# Nanobody substitutions at the surface of a Pseudomonas DnaT-like protein

The target was a putative DnaT-like domain-containing protein from Pseudomonas. The binding site comprised an acidic helix end, the loop following it, and a neighbouring patch of hydrophobic and basic side chains.

Target sequence: MIIVEHGKGTDSAANSYTDLESLRFHARYFRFPIPSGESEQIEYLMRAVAAMDGMRWKGERTLSVQPLAWPRSGIVFNGAWVDDRLVPYGIRHGQVMLAIEMYADDQGLEMVEPKYAHDKGRLIPLSRSSAEYRLDPPLWVSSRTQFADYLVMRGLSIVR

Starting nanobody (VHH) sequence: EVQLVESGGGVVQPGGSLRLSCAASGFILSRFAMYWYRQAAGIERELIARISIAGWITYVDSVKGRFTISRDNSENTMYLQMNSLRAEDTGLYYCAKLRPGSSRGELDIWGQGTLVTVSS

Modelled complex:
């Protein structure tokens, strides 16, 4: 049973940053396969959150007794302090994408992360060719890219 | 045709280092999860290191901190840097890739292996 952390860190039973509806929506939106069974979908979400709890996040847990690594305090993102009672979008959606990526890994599927360049304050996809610069379907953003600004920069060796 | 070719094995003293290579042909290595396995005499192959599609890296506890997986996309090659080698690291080292859509009894694509011997 999924019990979502809504940001305060006070629900001792919280075990996920996201839910099945978000997983299913994003998989359909990006056209990535996920397991058809609900129990398998839950399994991948739980594997993703367990992996996230092993990552070297910036800042410190908002409450020492909270069940998950997020929410966190002492983090600056895009020049502003992250609210220490808020789980950022990048963390919630990063869990979804990590679950999708883990399923693709297990199934031996090909996934191609678009490369981006920073141009005048926006991200511009870099492709192997102009034909890969497409607006249909939407561009995929990996869990690693979504987490990057929240992680301690030295971590190529990510646990679990 | 999909192929994996391991190289870089050899004989080394305890505490020494080796770098193994896994050259891929017939597919773009960086677009798939890739694996390193080893097999000691009389033991089943064991997974020792993995790099996911998104670039997340996992090691088995016995090699964590001593072994480092990496990729060179321009050479379509994956590497395993092995430091602080121990006698227990002796074995045949394989790189591997899953076949798309494999089941839990999965068909794996493997190289021929490269022998690492750690002896005094």
């Amino acid at each position: 049973m999924i019990i979502v952390e809504h940001g305060k860190g006070t629900d001792s039973a919280a075990n996920s940053y996201t839910d099945l509806e978000s997983l299913r929506f994003h998989a359909r939106y990006f056209r990535f396969p996920i397991p058809s069974g609900e129990s398998e979908q839950i399994e991948y979400l739980m594997r993703a959150v367990a992996a996230m709890d092993g990552m070297r996040w910036k800042g410190e847990r908002t409450l020492s007794v909270q069940p998950l690594a997020w929410p966190r305090s002492g983090i600056v993102f895009n020049g502003a302090w992250v609210d220490d009672r808020l789980v950022p979008y990048g963390i919630r959606h990063g869990q979804v994408m990590l679950a999708i990526e883990m399923y693709a890994d297990d199934q031996g599927l090909e996934m191609v992360e678009p490369k981006y360049a920073h141009d005048k304050g926006r991200l511009i996809p870099l492709s192997r060719s102009s034909a890969e610069y497409r607006l249909d379907p939407p561009l995929w953003v990996s869990s690693r890219t979504q987490f990057a600004d929240y992680l301690v920069m030295r971590g190529l060796s990510i646990v679990r | 045709e999909v192929q994996l070719v391991e190289s870089g094995g050899g004989v080394v003293q305890p505490g020494g280092s080796l770098r193994l290579s896994c050259a891929a042909s017939g597919f773009i290595l960086s677009r798939f999860a890739m694996y390193w396995y080893r097999q000691a005499a009389g033991i089943e192959r064991e997974l020792i290191a993995r790099i996911s599609i998104a670039g997340w890296i996992t090691y088995v506890d016995s090699v964590k901190g001593r072994f480092t997986i990496s990729r060179d996309n321009s050479e379509n090659t994956m590497y395993l840097q092995m430091n602080s080698l121990r006698a227990e690291d002796t074995g045949l080292y394989y790189c591997a890739k899953l076949r798309p859509g494999s089941s839990r009894g999965e068909l794996d694509i493997w190289g021929q292996g490269t022998l690492v011997t750690v002896s005094s």

All structures and outcomes described here were computed, and none was measured experimentally. Residues are numbered sequentially along each chain, without an antibody numbering scheme. Every substitution was made in the nanobody, and each mutant was compared with the parent sequence, the best design at that point.

## The CDR loops along the acidic helix end

Arg31→Ile + Ile53→Leu, in CDR1 and CDR2, was predicted to destabilize the complex. Arg31 had formed a salt bridge with target Glu110 and a backbone hydrogen bond with Met111, while Ile53 had rested against target Ala104, Asp105 and Met111. The mutant could not be placed reliably. Loss of the charge pair was a plausible cause, but the two substitutions were not separated.

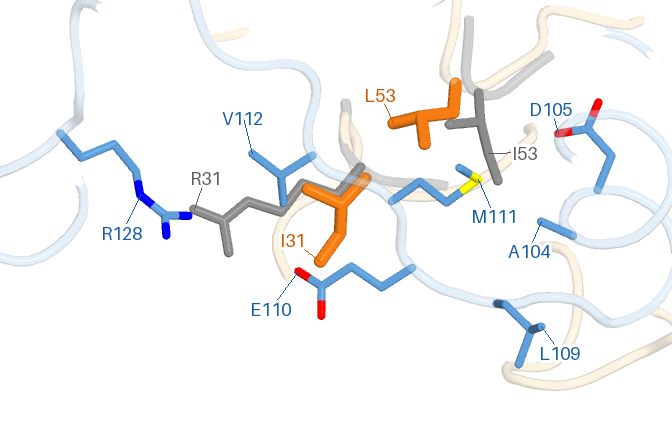
Arg31→Ile + Ile53→Leu overlaid on the parent pose near target Asp105, Glu110 and Met111, with old side chains gray, new ones orange and target residues blue. Throughout, dashed lines are the polar contacts of just the one model drawn; a bond that most other predictions lack is treated as absent in the text.

Ile53→Val was predicted to stabilize the complex greatly, and this mutant became the parent sequence. Valine kept the backbone hydrogen bond to target Asp105 and the packing against Asp105 and Met111, but touched Glu101 in place of Ala104. Being one carbon smaller, it may have let CDR2 settle more comfortably against the helix.

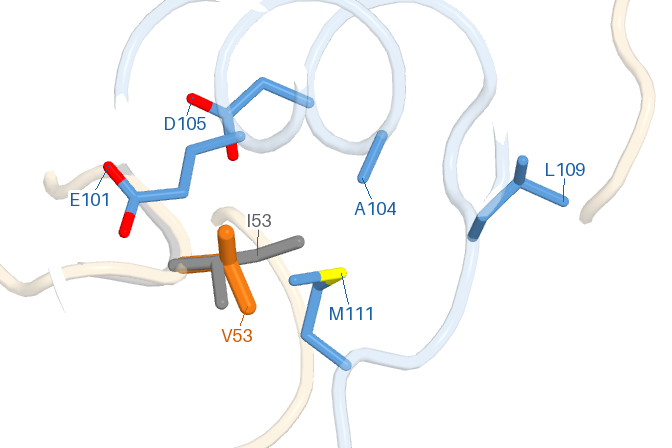
Ile53→Val beside target Glu101, Ala104, Asp105 and Met111.

Gly101→Tyr, in CDR3, was predicted to destabilize the complex strongly. The glycine had made a backbone-to-backbone hydrogen bond with target Gln107, and the mutant had no dependable binding geometry. That close approach may have required glycine's small size or flexibility.

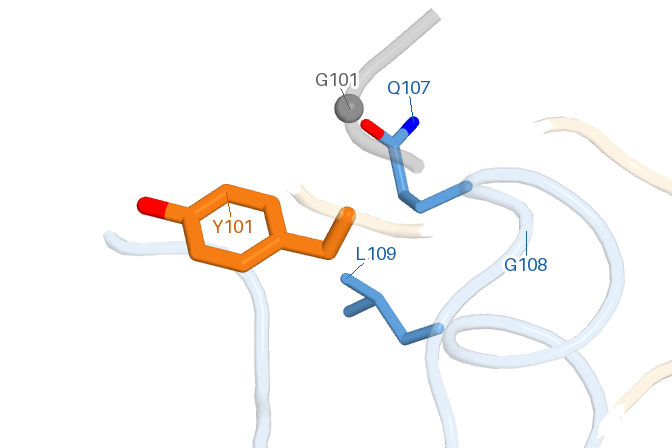
Gly101→Tyr on the parent pose, near target Gln107, Gly108 and Leu109.

Ser52→Asn + Gly101→Gln also brought a large predicted destabilization. It enlarged both a CDR2 serine that had grazed target Asp105 and the glycine bonded to target Gln107. The mutant's placement was uncertain, and crowding at either position could have been responsible.

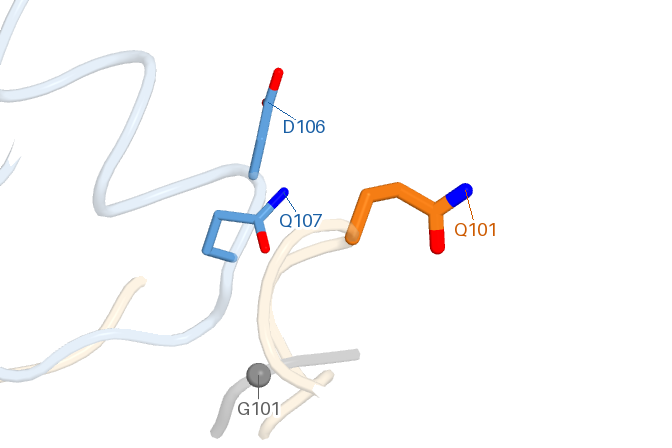
Gly101→Gln on the parent pose, beside target Asp106 and Gln107.

Ser52→Asp alone was predicted to destabilize the complex severely. No reliable arrangement emerged, but a carboxylate at this position would probably have been repelled by target Asp105.

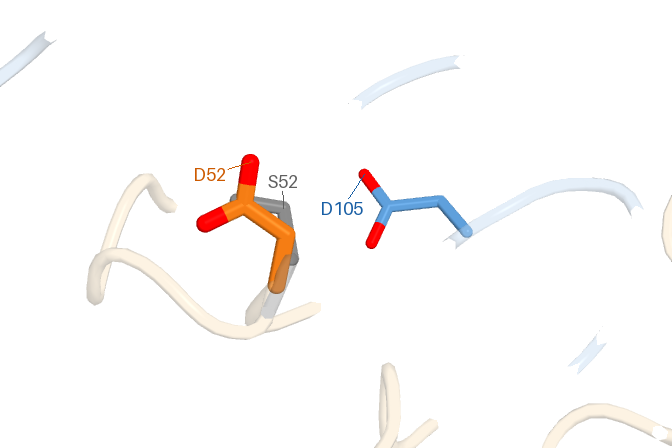
Ser52→Asp superimposed on the parent pose next to target Asp105.

## CDR1 and CDR2 around the helix and hydrophobic patch

Ile57→Leu, in CDR2, was predicted to stabilize the complex and was carried forward with Val53. Isoleucine had only brushed target Ser157 and Ile158, and leucine made no persistent contact. Nanobody Leu98 also lost its packing against target Asp106, so the contacts did not explain the gain.

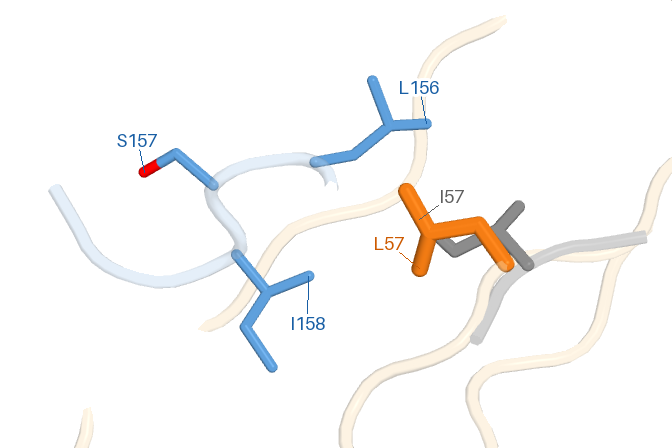
Ile57→Leu near target Leu156, Ser157 and Ile158.

Ala33→Lys + Tyr35→Gly, both in CDR1, was predicted to destabilize the complex sharply. Ala33 had lain against target Asp105, with Tyr35 at the fringe of the same residue. Although lysine offered a complementary charge, the mutant found no convincing pose. Added bulk at position 33 or loss of the aromatic ring's support could have accounted for this.

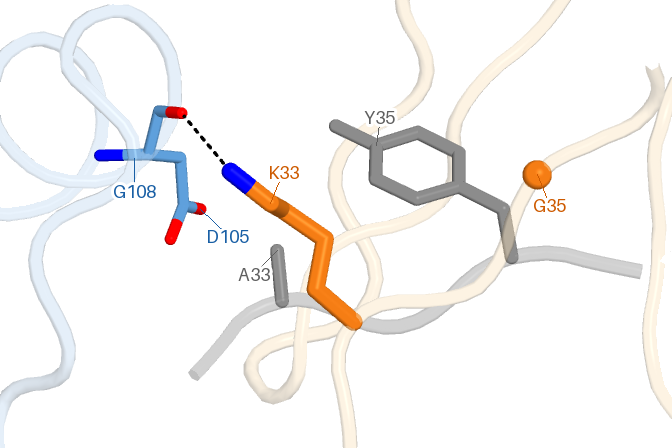
Ala33→Lys + Tyr35→Gly with target Asp105 and Gly108.

For Trp56→Gln, in CDR2, the prediction was a much less stable complex. The tryptophan had packed against target Met55, Arg144, Phe147 and Leu151 and hydrogen-bonded to Ser143. Glutamine can form hydrogen bonds but lacks the broad nonpolar face of an indole, which probably explained why the mutant could not be positioned with confidence.

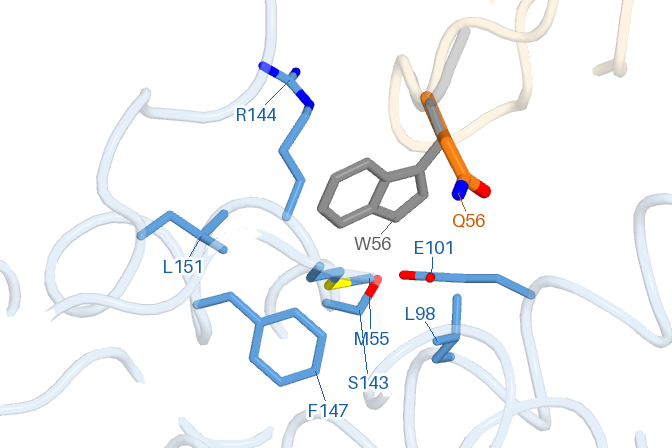
Trp56→Gln on the parent pose, among target Met55, Ser143, Arg144, Phe147 and Leu151.

Ala33→Arg + Val53→Met was predicted to destabilize the complex greatly. Long side chains replaced two compact ones, which had met target Asp105 (from position 33) and target Glu101 and Met111 (from position 53). The resulting pose was unreliable, consistent with crowding at either site.

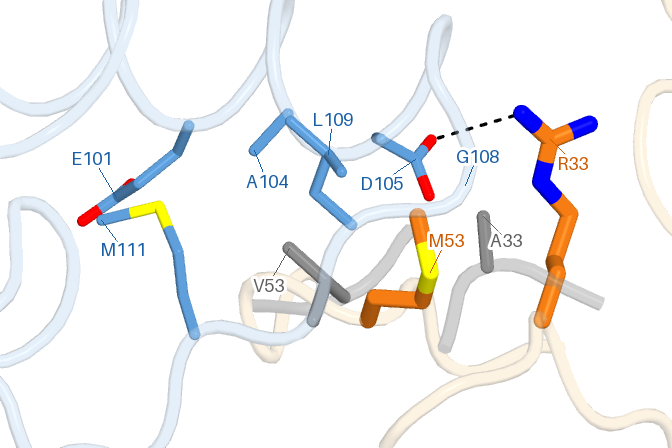
Ala33→Arg + Val53→Met near target Glu101, Asp105 and Met111.

Ala33→Asn by itself was also predicted to be strongly destabilizing. The alanine's contact with target Asp105 gave way to an undefined interface, suggesting that there was little room even for a modestly larger polar residue.

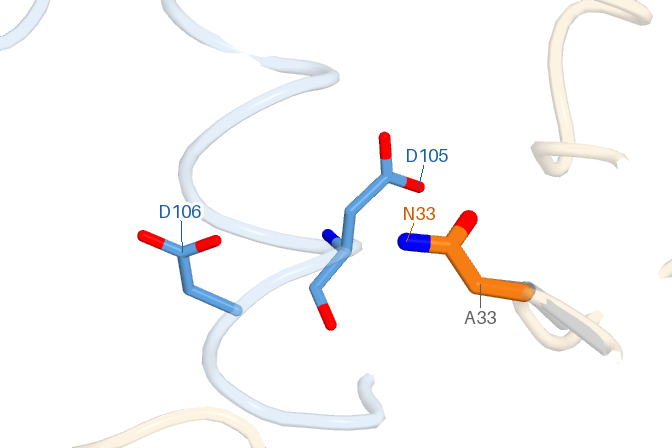
Ala33→Asn on the parent pose, beside target Asp105 and Asp106.

Phe32→Tyr, in CDR1, was predicted to destabilize the complex markedly. The ring still lay against target Leu109 and Glu110, although nanobody Leu98 lost contact with target Gly108. The added hydroxyl may have been hard to accommodate, but these small contact changes did not account for so large an effect.

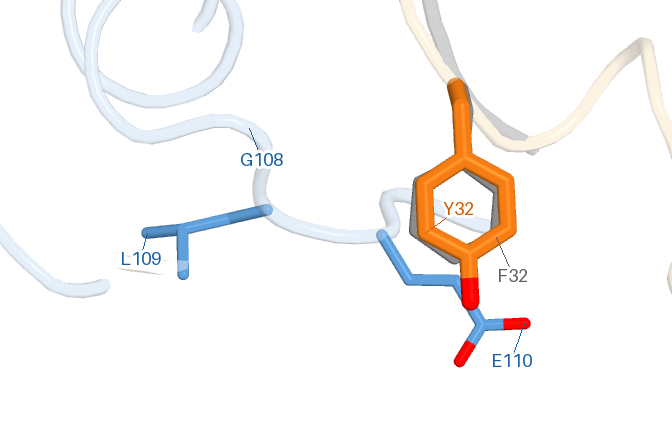
Phe32→Tyr against target Gly108, Leu109 and Glu110.

Gly55→Glu, in CDR2, produced a large predicted destabilization. Where glycine had scarcely reached target Arg144, glutamate packed against it and formed a salt bridge, and nanobody Leu57 gained contact with target Ser157. The new contacts therefore did not explain the outcome. One possibility was that the CDR2 turn needed a backbone conformation favored by glycine.

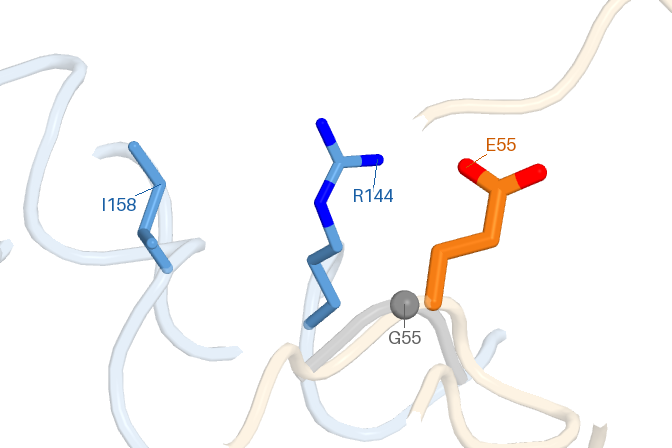
Gly55→Glu near target Arg144 and Ile158.

## The CDR3 edge and the adjoining CDR1 and CDR2 contacts

Ser102→Lys, in CDR3, was predicted to leave stability essentially unchanged and was not retained. Serine had lightly touched target Asp106 and Gln107, whereas lysine found no lasting partner. Nanobody Arg99 gained packing and a hydrogen bond with target Gln107, but nanobody Gly101 lost its bond to that residue, and nanobody Leu98 no longer met target Gly108. These changes may have offset one another.

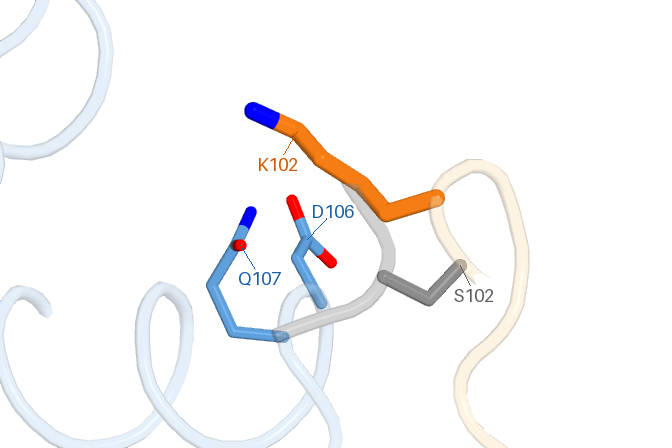
Ser102→Lys beside target Asp106 and Gln107.

Trp56→Asp was predicted to destabilize the complex severely. As with glutamine, no credible pose was obtained. A short, charged side chain was presumably unable to cover the surface formed by target Met55, Phe147 and Leu151, even with Arg144 nearby.

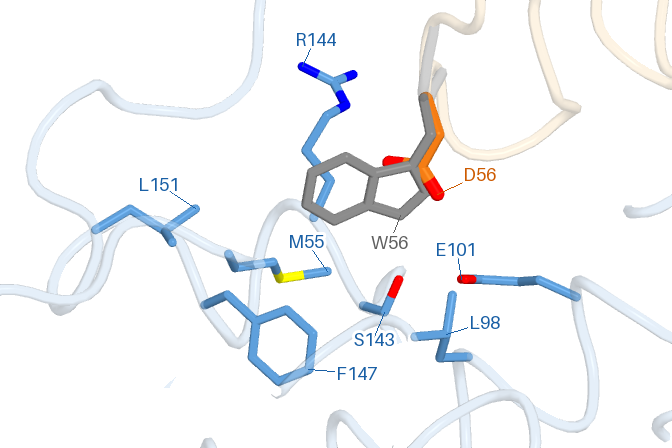
Trp56→Asp on the parent pose, among target Met55, Arg144, Phe147 and Leu151.

Ala54→Gln + Trp56→Gln was likewise predicted to weaken the complex greatly. Ala54 had packed against target Glu101 and Trp56 against the hydrophobic patch, and the mutant's placement was doubtful. Because Trp56→Gln alone had been highly unfavorable, the result showed only that Gln54 did not rescue it.

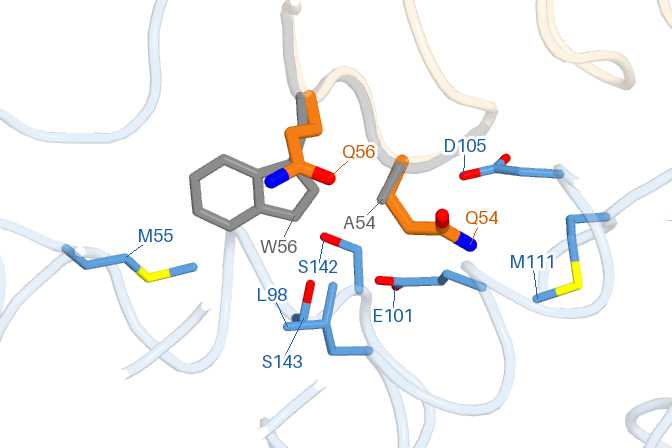
Ala54→Gln + Trp56→Gln on the parent pose, near target Met55, Glu101 and Ser143.

Ser30→Gly + Leu98→Lys was predicted to stabilize the complex, and both substitutions joined Val53 and Leu57 in the parent sequence. Position 30, in CDR1, had no persistent target contact before or after. In CDR3, Leu98 had rested on target Gly108, whereas Lys98 packed against target Asp106 and hydrogen-bonded to its backbone. An amine plausibly suited this acidic helix end, although an indirect contribution from Gly30 could not be excluded.

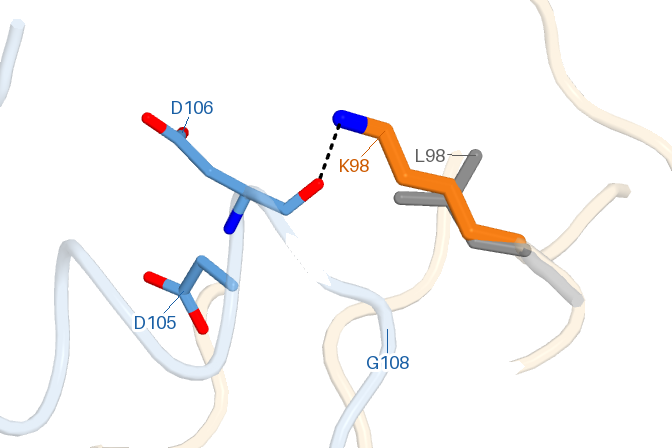
Leu98→Lys beside target Asp105, Asp106 and Gly108.

Ala33→Lys + Ser52→Gln was predicted to destabilize the complex strongly. Both small residues had bordered target Asp105, and their longer replacements yielded no trustworthy pose. Together with the earlier mutants at these positions, this suggested that limited space outweighed any benefit from an opposite charge.

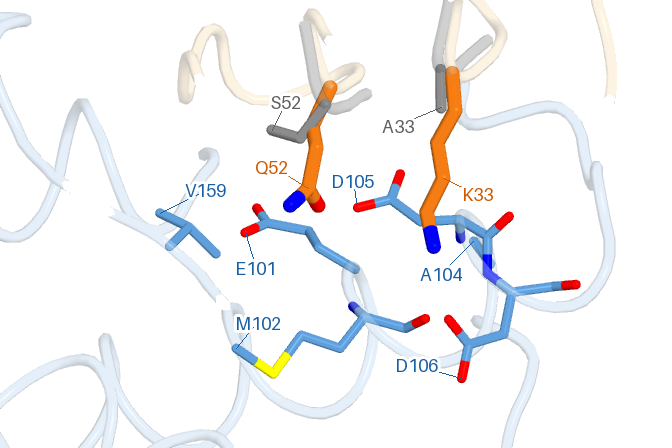
Ala33→Lys + Ser52→Gln on the parent pose, around target Glu101, Asp105 and Asp106.

Val53→Ile, which restored the starting residue, was predicted to destabilize the complex greatly. Isoleucine again packed against target Ala104, Asp105 and Met111 and gave up the contact with Glu101. A new salt bridge between nanobody Lys98 and target Asp106 did not compensate. The preference for valine thus held in two sequence backgrounds.

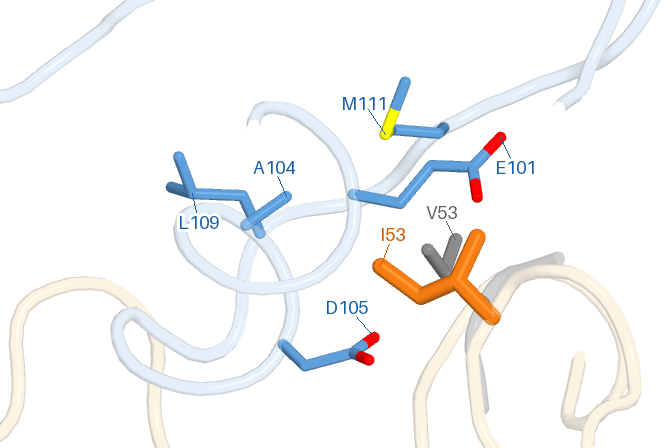
Val53→Ile beside target Glu101, Ala104, Asp105 and Met111.

## The interface as a whole

The best design carried Ser30→Gly + Ile53→Val + Ile57→Leu + Leu98→Lys. It was predicted to form a far more stable complex than the starting nanobody, although confidence in the modelled interface was moderate. Its framework Lys64 lay close to the like charge of target Arg160, a possible repulsion that no mutant examined.

Final sequence: EVQLVESGGGVVQPGGSLRLSCAASGFILGRFAMYWYRQAAGIERELIARISVAGWLTYVDSVKGRFTISRDNSENTMYLQMNSLRAEDTGLYYCAKKRPGSSRGELDIWGQGTLVTVSS

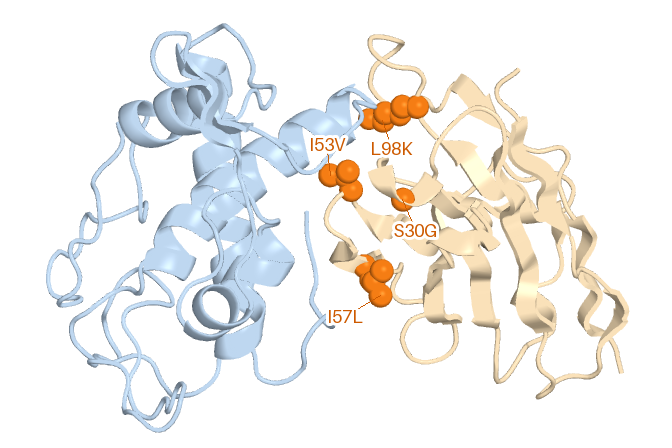
The final complex, with the target pale blue, the nanobody pale orange and the side chains that differ from the start as orange spheres.

The predictions favored a binder with a large aromatic residue, Trp56, on the target's hydrophobic patch and compact residues along the acidic helix: Ala33, Ser52 and valine in preference to isoleucine at 53. They also favored phenylalanine at 32 against the target loop, glycine at 55 and 101 and, for unclear reasons, leucine at 57. Basic residues met the target's acidic ones in the best design, with nanobody Arg31 pairing with Glu110, Arg50 pairing with Asp105, and Lys98 bonding to the backbone of Asp106, although none of the three was varied alone.

The predictions argued against replacing Trp56 with a smaller polar residue, enlarging positions 33, 52 or 53, placing an acid beside target Asp105, adding a hydroxyl to Phe32, or putting bulky side chains in place of Gly55 or Gly101. An added salt bridge was not in itself enough to improve predicted stability.